# Shaping a minibinder against the KH-like domain of Der

A tyrosine on a β-strand, with histidines for company, marks this site on the KH-like domain of the GTPase Der from Polynucleobacter asymbioticus. Every structure and binding outcome here is a computed prediction, not a laboratory measurement.

Target sequence: AKLPTPRLTRILQEAIEHQQPKRVGMGRPKLRYAHQGGMNPPIVVIHGTSLSGVTDSYKRYLEGRFRDVFKLRGTPLRIQMNTAK

Starting minibinder, 66 residues: DLYPYSPLEDGRVNLAFIRIFAGRLRELGLDRYADNLERITSDSESDRVFNAFVLAVDEYERRRAQ

The two are predicted to dock like this:
Amino acid sequence: AKLPTPRLTRILQEAIEHQQPKRVGMGRPKLRYAHQGGMNPPIVVIHGTSLSGVTDSYKRYLEGRFRDVFKLRGTPLRIQMNTAK
Amino acid sequence: DLYPYSPLEDGRVNLAFIRIFAGRLRELGLDRYADNLERITSDSESDRVFNAFVLAVDEYERRRAQ
Repeated sequence: AKLPTPRLTRILQEAIEHQQPKRVGMGRPKLRYAHQGGMNPPIVVIHGTSLSGVTDSYKRYLEGRFRDVFKLRGTPLRIQMNTAK
Repeated sequence: DLYPYSPLEDGRVNLAFIRIFAGRLRELGLDRYADNLERITSDSESDRVFNAFVLAVDEYERRRAQ
């Protein structure tokens, strides 16, 4: 499936607004952009800062949101976190 | 306004948006970040583009919050 970048970023921001990622230590994860990094299987690449603090449970939450919106039947979807440096 | 514009659209670098944002960074005295953005070309790798842009947005928001 083809997942357009503007829609992915909008879905990401709506998901964060609905359920914020847990604050860890002094840094707060800031998830800013989402784009597709592959097609088979689809990989949603998230760019931001302090992303090492994003929990596995929050990643599962995001995967569910993307899978539901795009109705990916039988297609695994993965999230990759890229922290800007 | 900085609502969620992507620095990449359909695999293309959005140079016009990047240059507008660089101008706004200079208005806040963030010339180093603006210079970093202005080095981006249509041939720049996507990870390099996103990295530069995210750092600039992060600093821009930090300055606006002061």

The starting binder lays its third helix across the target's strands. Its F50, F53 and V54 gather around that tyrosine, Y33, joined by P7 from the binder's N-terminal loop. Binder N51 and L55 lie against target A84, while D58 and E61 form salt bridges with target R32.

## A16E

A16, in the binder's first helix, has no steady contact with the target. A16E makes for an essentially unchanged binder in the prediction. The glutamate finds no partner on the target either, which probably explains the indifference, and the alanine stays.

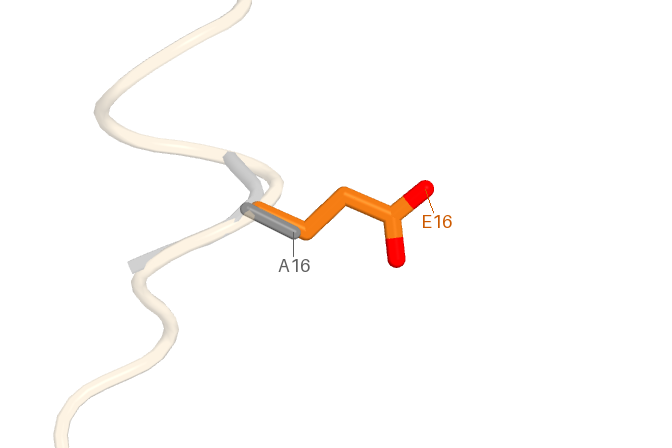
A16E, with the old side chain gray and the new one orange; target residues, blue in the close-ups, are too distant to be drawn here. Each close-up shows one of several predicted models, with close polar atoms joined by dashes; a bond that most other predictions lack is treated as absent in the text.

## D58A

Binder D58 pairs with target R32 and rests against T49. With alanine there, the candidate is predicted to bind more weakly than the starting design. It cannot be placed on the target with confidence, but the likely cost is the salt bridge, which a methyl group cannot make. D58 is kept.

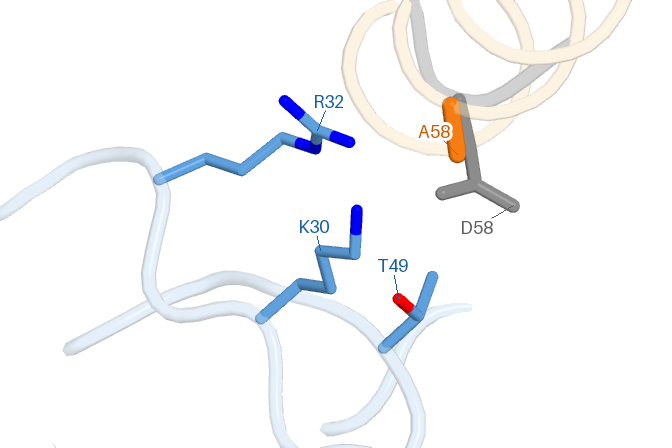
D58A, laid onto the earlier design's pose, with target K30, R32 and T49.

## S6P

The binder is altered by S6P, at a loop serine that only grazes target T5 and Y33. Its predicted grip tightens. The proline packs against Y33 and against T5, P6 and T9 of the target's helix. Its ring offers more nonpolar surface than serine and restricts the backbone, and either could help seat the loop. S6P is carried forward.

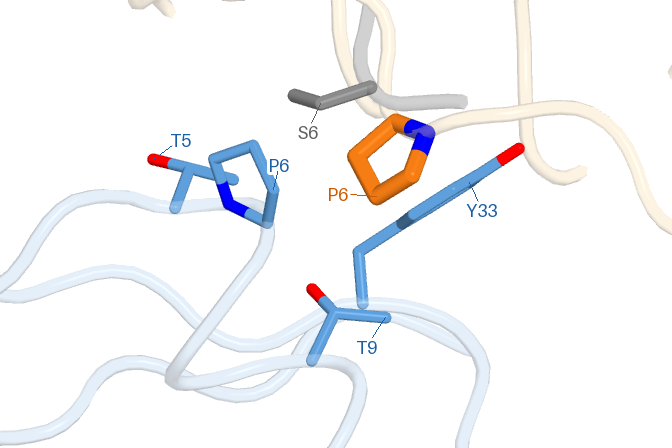
S6P in the binder, with target T5, P6, T9 and Y33.

## F50P

F50P replaces a binder ring that now touches target T5, Y33, H35 and H47. In predicted binding, the advantage goes to the best design so far, by a wide margin. No reliable pose emerges. Proline removes the aromatic surface and lacks the amide hydrogen a helix needs, so both packing and helix may suffer. F50 stays.

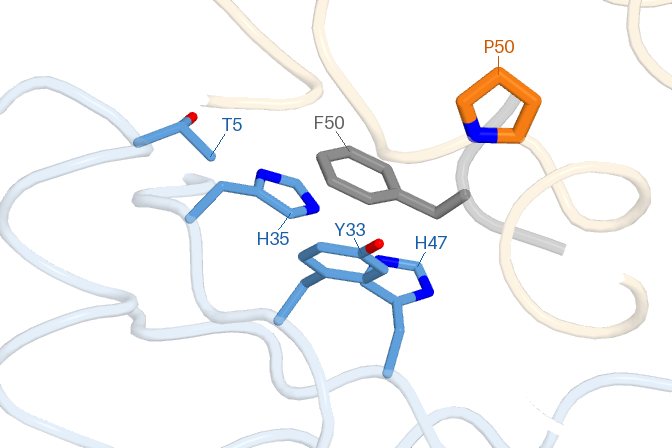
F50P, superposed on the earlier design's pose, with target T5, Y33, H35 and H47.

## P6W

The binder's new P6, which touches target T5, P6, T9 and Y33, is exchanged for tryptophan. P6W makes for a worse predicted binder. The indole keeps those contacts except for T5. Since proline outdoes both the small serine and the large tryptophan, shape and backbone restraint seem to matter more here than bulk. The proline is retained.

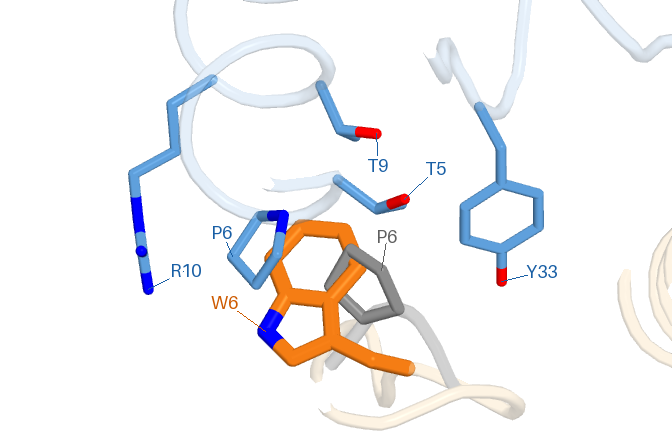
P6W in the binder, with target T5, P6, T9, R10 and Y33.

## Y5P

Next door, binder Y5 makes no lasting contact with the target. The Y5P candidate is expected to bind more strongly than the best design so far. P5 itself only brushes target Y33, but the backbone of binder P4 gains a hydrogen bond to that tyrosine, while binder P6 lets go of target P6. The unbroken run of prolines plausibly holds the backbone in position for this bond. Y5P joins the design.

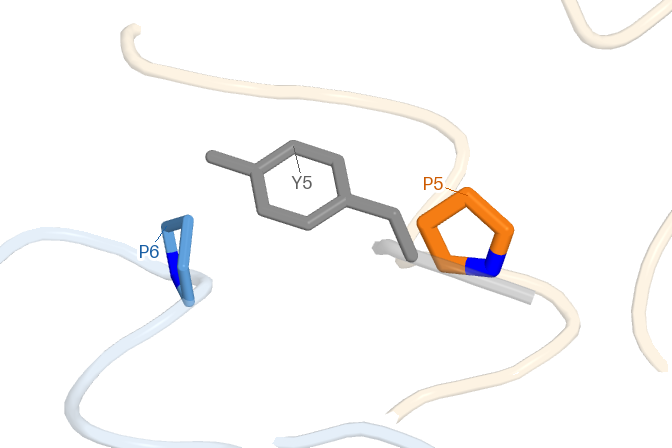
Y5P in the binder, with target P6.

## L8M/D47T

The binder is altered at L8, which skims target T5, and at D47, which skims target H47 and N82. With L8M/D47T, its modelled grip tightens. M8 still only skims T5, and T47 only N82. The clearer change is at binder N51, whose hydrogen bond moves from the backbone of target K85 to N82; binder V54 also loses a contact with target R32. Removing the nearby charge may favor N51's new pairing, but neither mutation is tested alone. Both are carried forward.

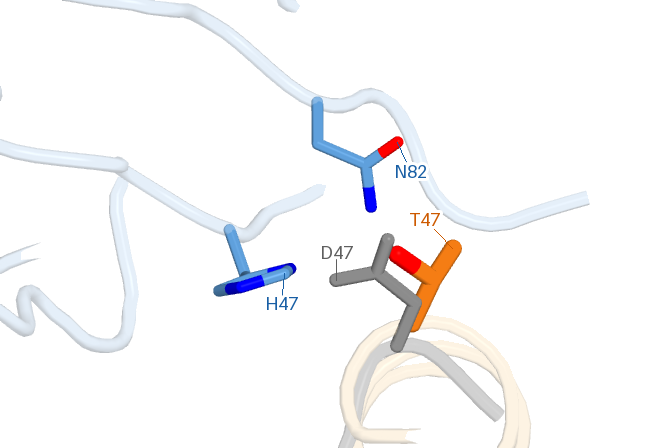
D47T from the L8M/D47T candidate, with target H47 and N82.

## D1E/F50P

D1E/F50P changes the binder's first residue, which has no steady target contact, and the ring lying against target Y33, H35 and H47. The prediction heavily favors the best design so far. The candidate has no trustworthy pose, and neither mutation is kept. F50P did similar damage alone and is the probable cause, so this says little about D1E.

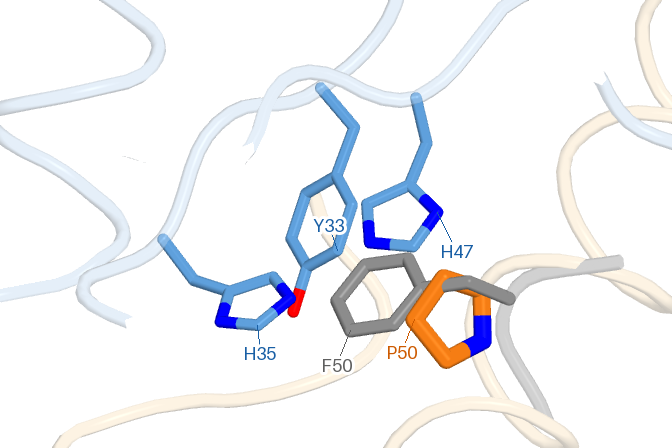
F50P from the D1E/F50P candidate, with target Y33, H35 and H47.

## S46V

Binder S46 sits a helical turn before F50, without a steady hold on the target. S46V makes for a better binder in the model. The valine packs against target H35, apparently extending the nonpolar patch around F50 in a way that the smaller, polar serine cannot. It is adopted.

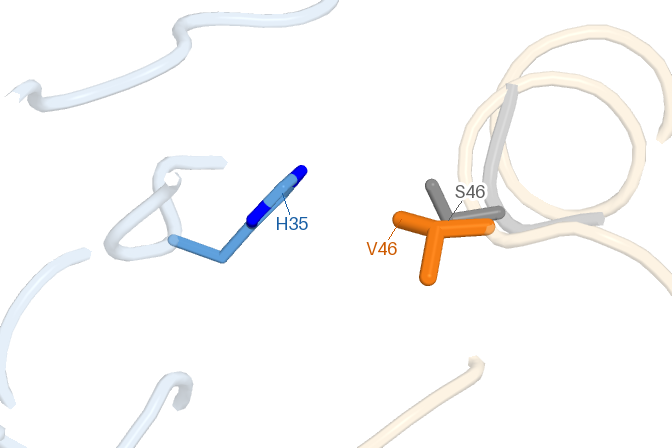
S46V, with target H35.

## L55G

Binder L55 leans on A84 and K85 at the target's C-terminal end. The L55G candidate is predicted to bind far more weakly than the best design so far. Glycine hardly reaches A84, and the K85 contact is gone. Beyond the lost packing, its flexibility may destabilize the helix. L55 remains.

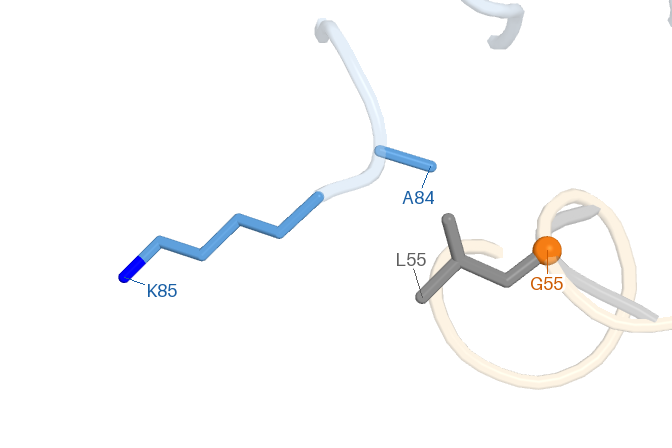
L55G, with target A84 and K85.

## V54D

The binder is altered by V54D, at a valine nestled among target Y33, H47, G48 and A84. Its computed grip loosens greatly. There is no dependable pose to inspect, but a carboxylate in this spot would presumably have to shed water with little to compensate it. The valine is kept.

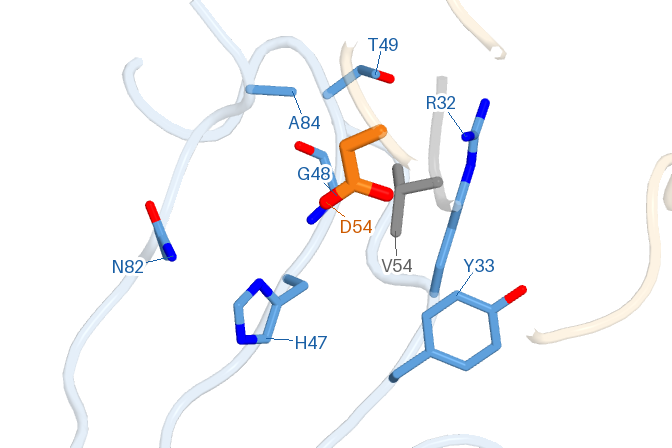
V54D, with target R32, Y33, H47, G48, T49, N82 and A84.

## F50S

F50S puts a small polar side chain where the binder's ring meets target Y33, H35 and H47. The predicted advantage lies strongly with the best design so far. Serine touches Y33 and H47 and hydrogen-bonds to both, but misses H35. Binder P4 loses its bond to Y33, although binder P7 and V54 gain contacts with target Y33 and R32 respectively. Because serine and proline both fare so poorly, the missing ring looks like the shared cause. F50 is retained.

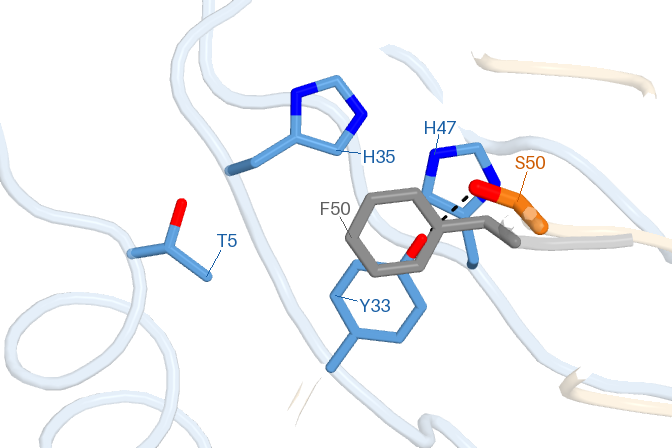
F50S, with target T5, Y33, H35 and H47.

## N51L

Binder N51 hydrogen-bonds to target N82 and rests on A84. N51L makes for a much worse predicted binder. Leucine touches both residues but cannot form the bond. New contacts appear elsewhere: binder T47 with target H47, binder F50 with target T5, and a salt bridge from binder D58 to target K85. The contacts alone do not explain so large a drop, though leaving N82 without its polar partner may contribute. N51 stays.

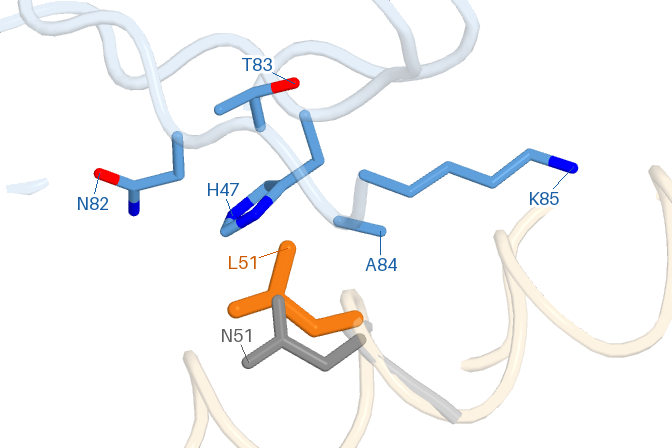
N51L, with target H47, N82, T83, A84 and K85.

## M8L/T47E

Binder M8 lightly touches target T5, as binder T47 does target H47 and N82. The M8L/T47E candidate is expected to bind more weakly than the best design so far. L8 and E47 make only glancing contacts, and binder N51 switches from target N82 back to the K85 backbone. This mirrors L8M/D47T and hints that an acid at binder position 47 disfavors the N82 bond, though position 8 again changes with it. M8 and T47 are kept.

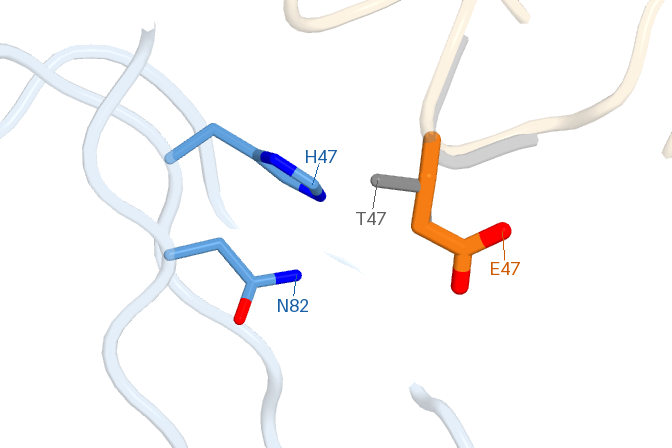
T47E from the M8L/T47E candidate, with target H47 and N82.

## P4G

The binder is altered by P4G, at the proline whose backbone hydrogen-bonds to target Y33. Its predicted grip loosens sharply. Glycine merely grazes Y33, and binder E9 loses contact with target P6, although binder P5 and F50 pick up target P6 and T5 respectively. Glycine has the same backbone carbonyl, so the proline's contribution is probably to hold that group in place. P4 remains.

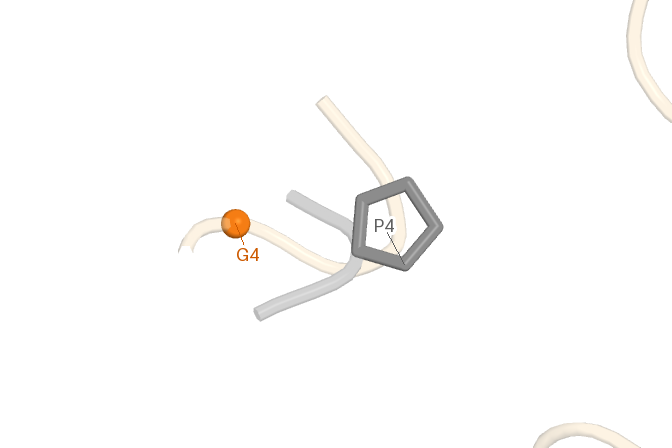
P4G, with the old binder laid onto the new pose and no target residue near enough to be drawn.

## F50P

F50P is now tried with V46 in place, while binder F50 still lies against target Y33, H35 and H47. The computed comparison goes decisively to the best design so far, which is retained. The candidate again has no convincing pose, suggesting that the valine's contact with H35 cannot make up for a lost ring and a strained helix.

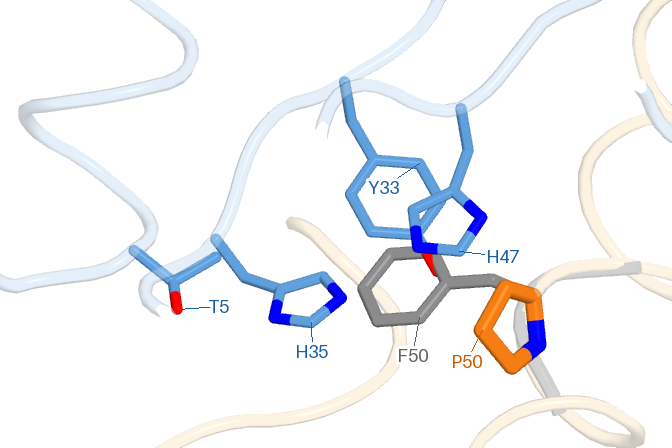
F50P, with target T5, Y33, H35 and H47.

## The design carrying Y5P/S6P/L8M/S46V/D47T

The best design overall is the one reached with S46V. It is predicted to bind far better than the start, with a confidently modelled interface.

Final sequence: DLYPPPPMEDGRVNLAFIRIFAGRLRELGLDRYADNLERITSDSEVTRVFNAFVLAVDEYERRRAQ

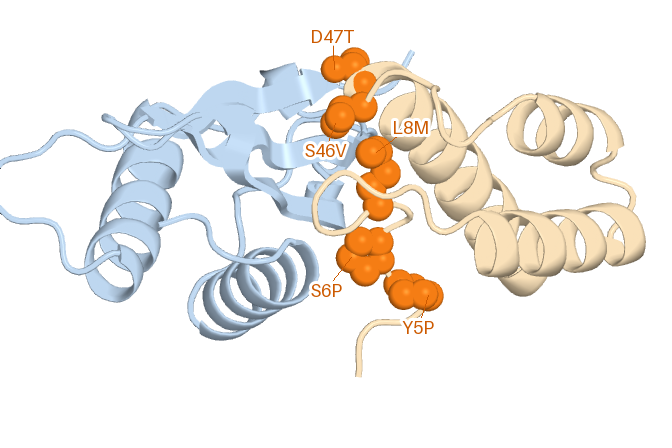
The whole final complex, with the target pale blue, the binder pale orange and the side chains that differ from the start as orange spheres.

## What this target wants

The predictions favor a binder that approaches target Y33 with both a helix and a stiff loop. On the helix, they favor an aromatic ring at position 50 against target Y33, H35 and H47, a compact nonpolar side chain at 54, leucine at 55 against target A84 and K85, and valine at 46 against target H35. Polar partners border this patch: binder N51 for target N82, and an acid at 58 for target R32. Binder F53, V57 and E61 also make contacts, but are never varied.

In the binder's loop, the predictions favor prolines at 4, 5 and 6, with the P4 backbone bonded to target Y33 and binder P6 packed against the target's helix. M8 and T47 are favored as a pair.

They disfavor proline or serine at 50, aspartate at 54, glycine at 4 or 55, tryptophan at 6, nonpolar replacements at 51 or 58 and, less certainly, an acid at 47.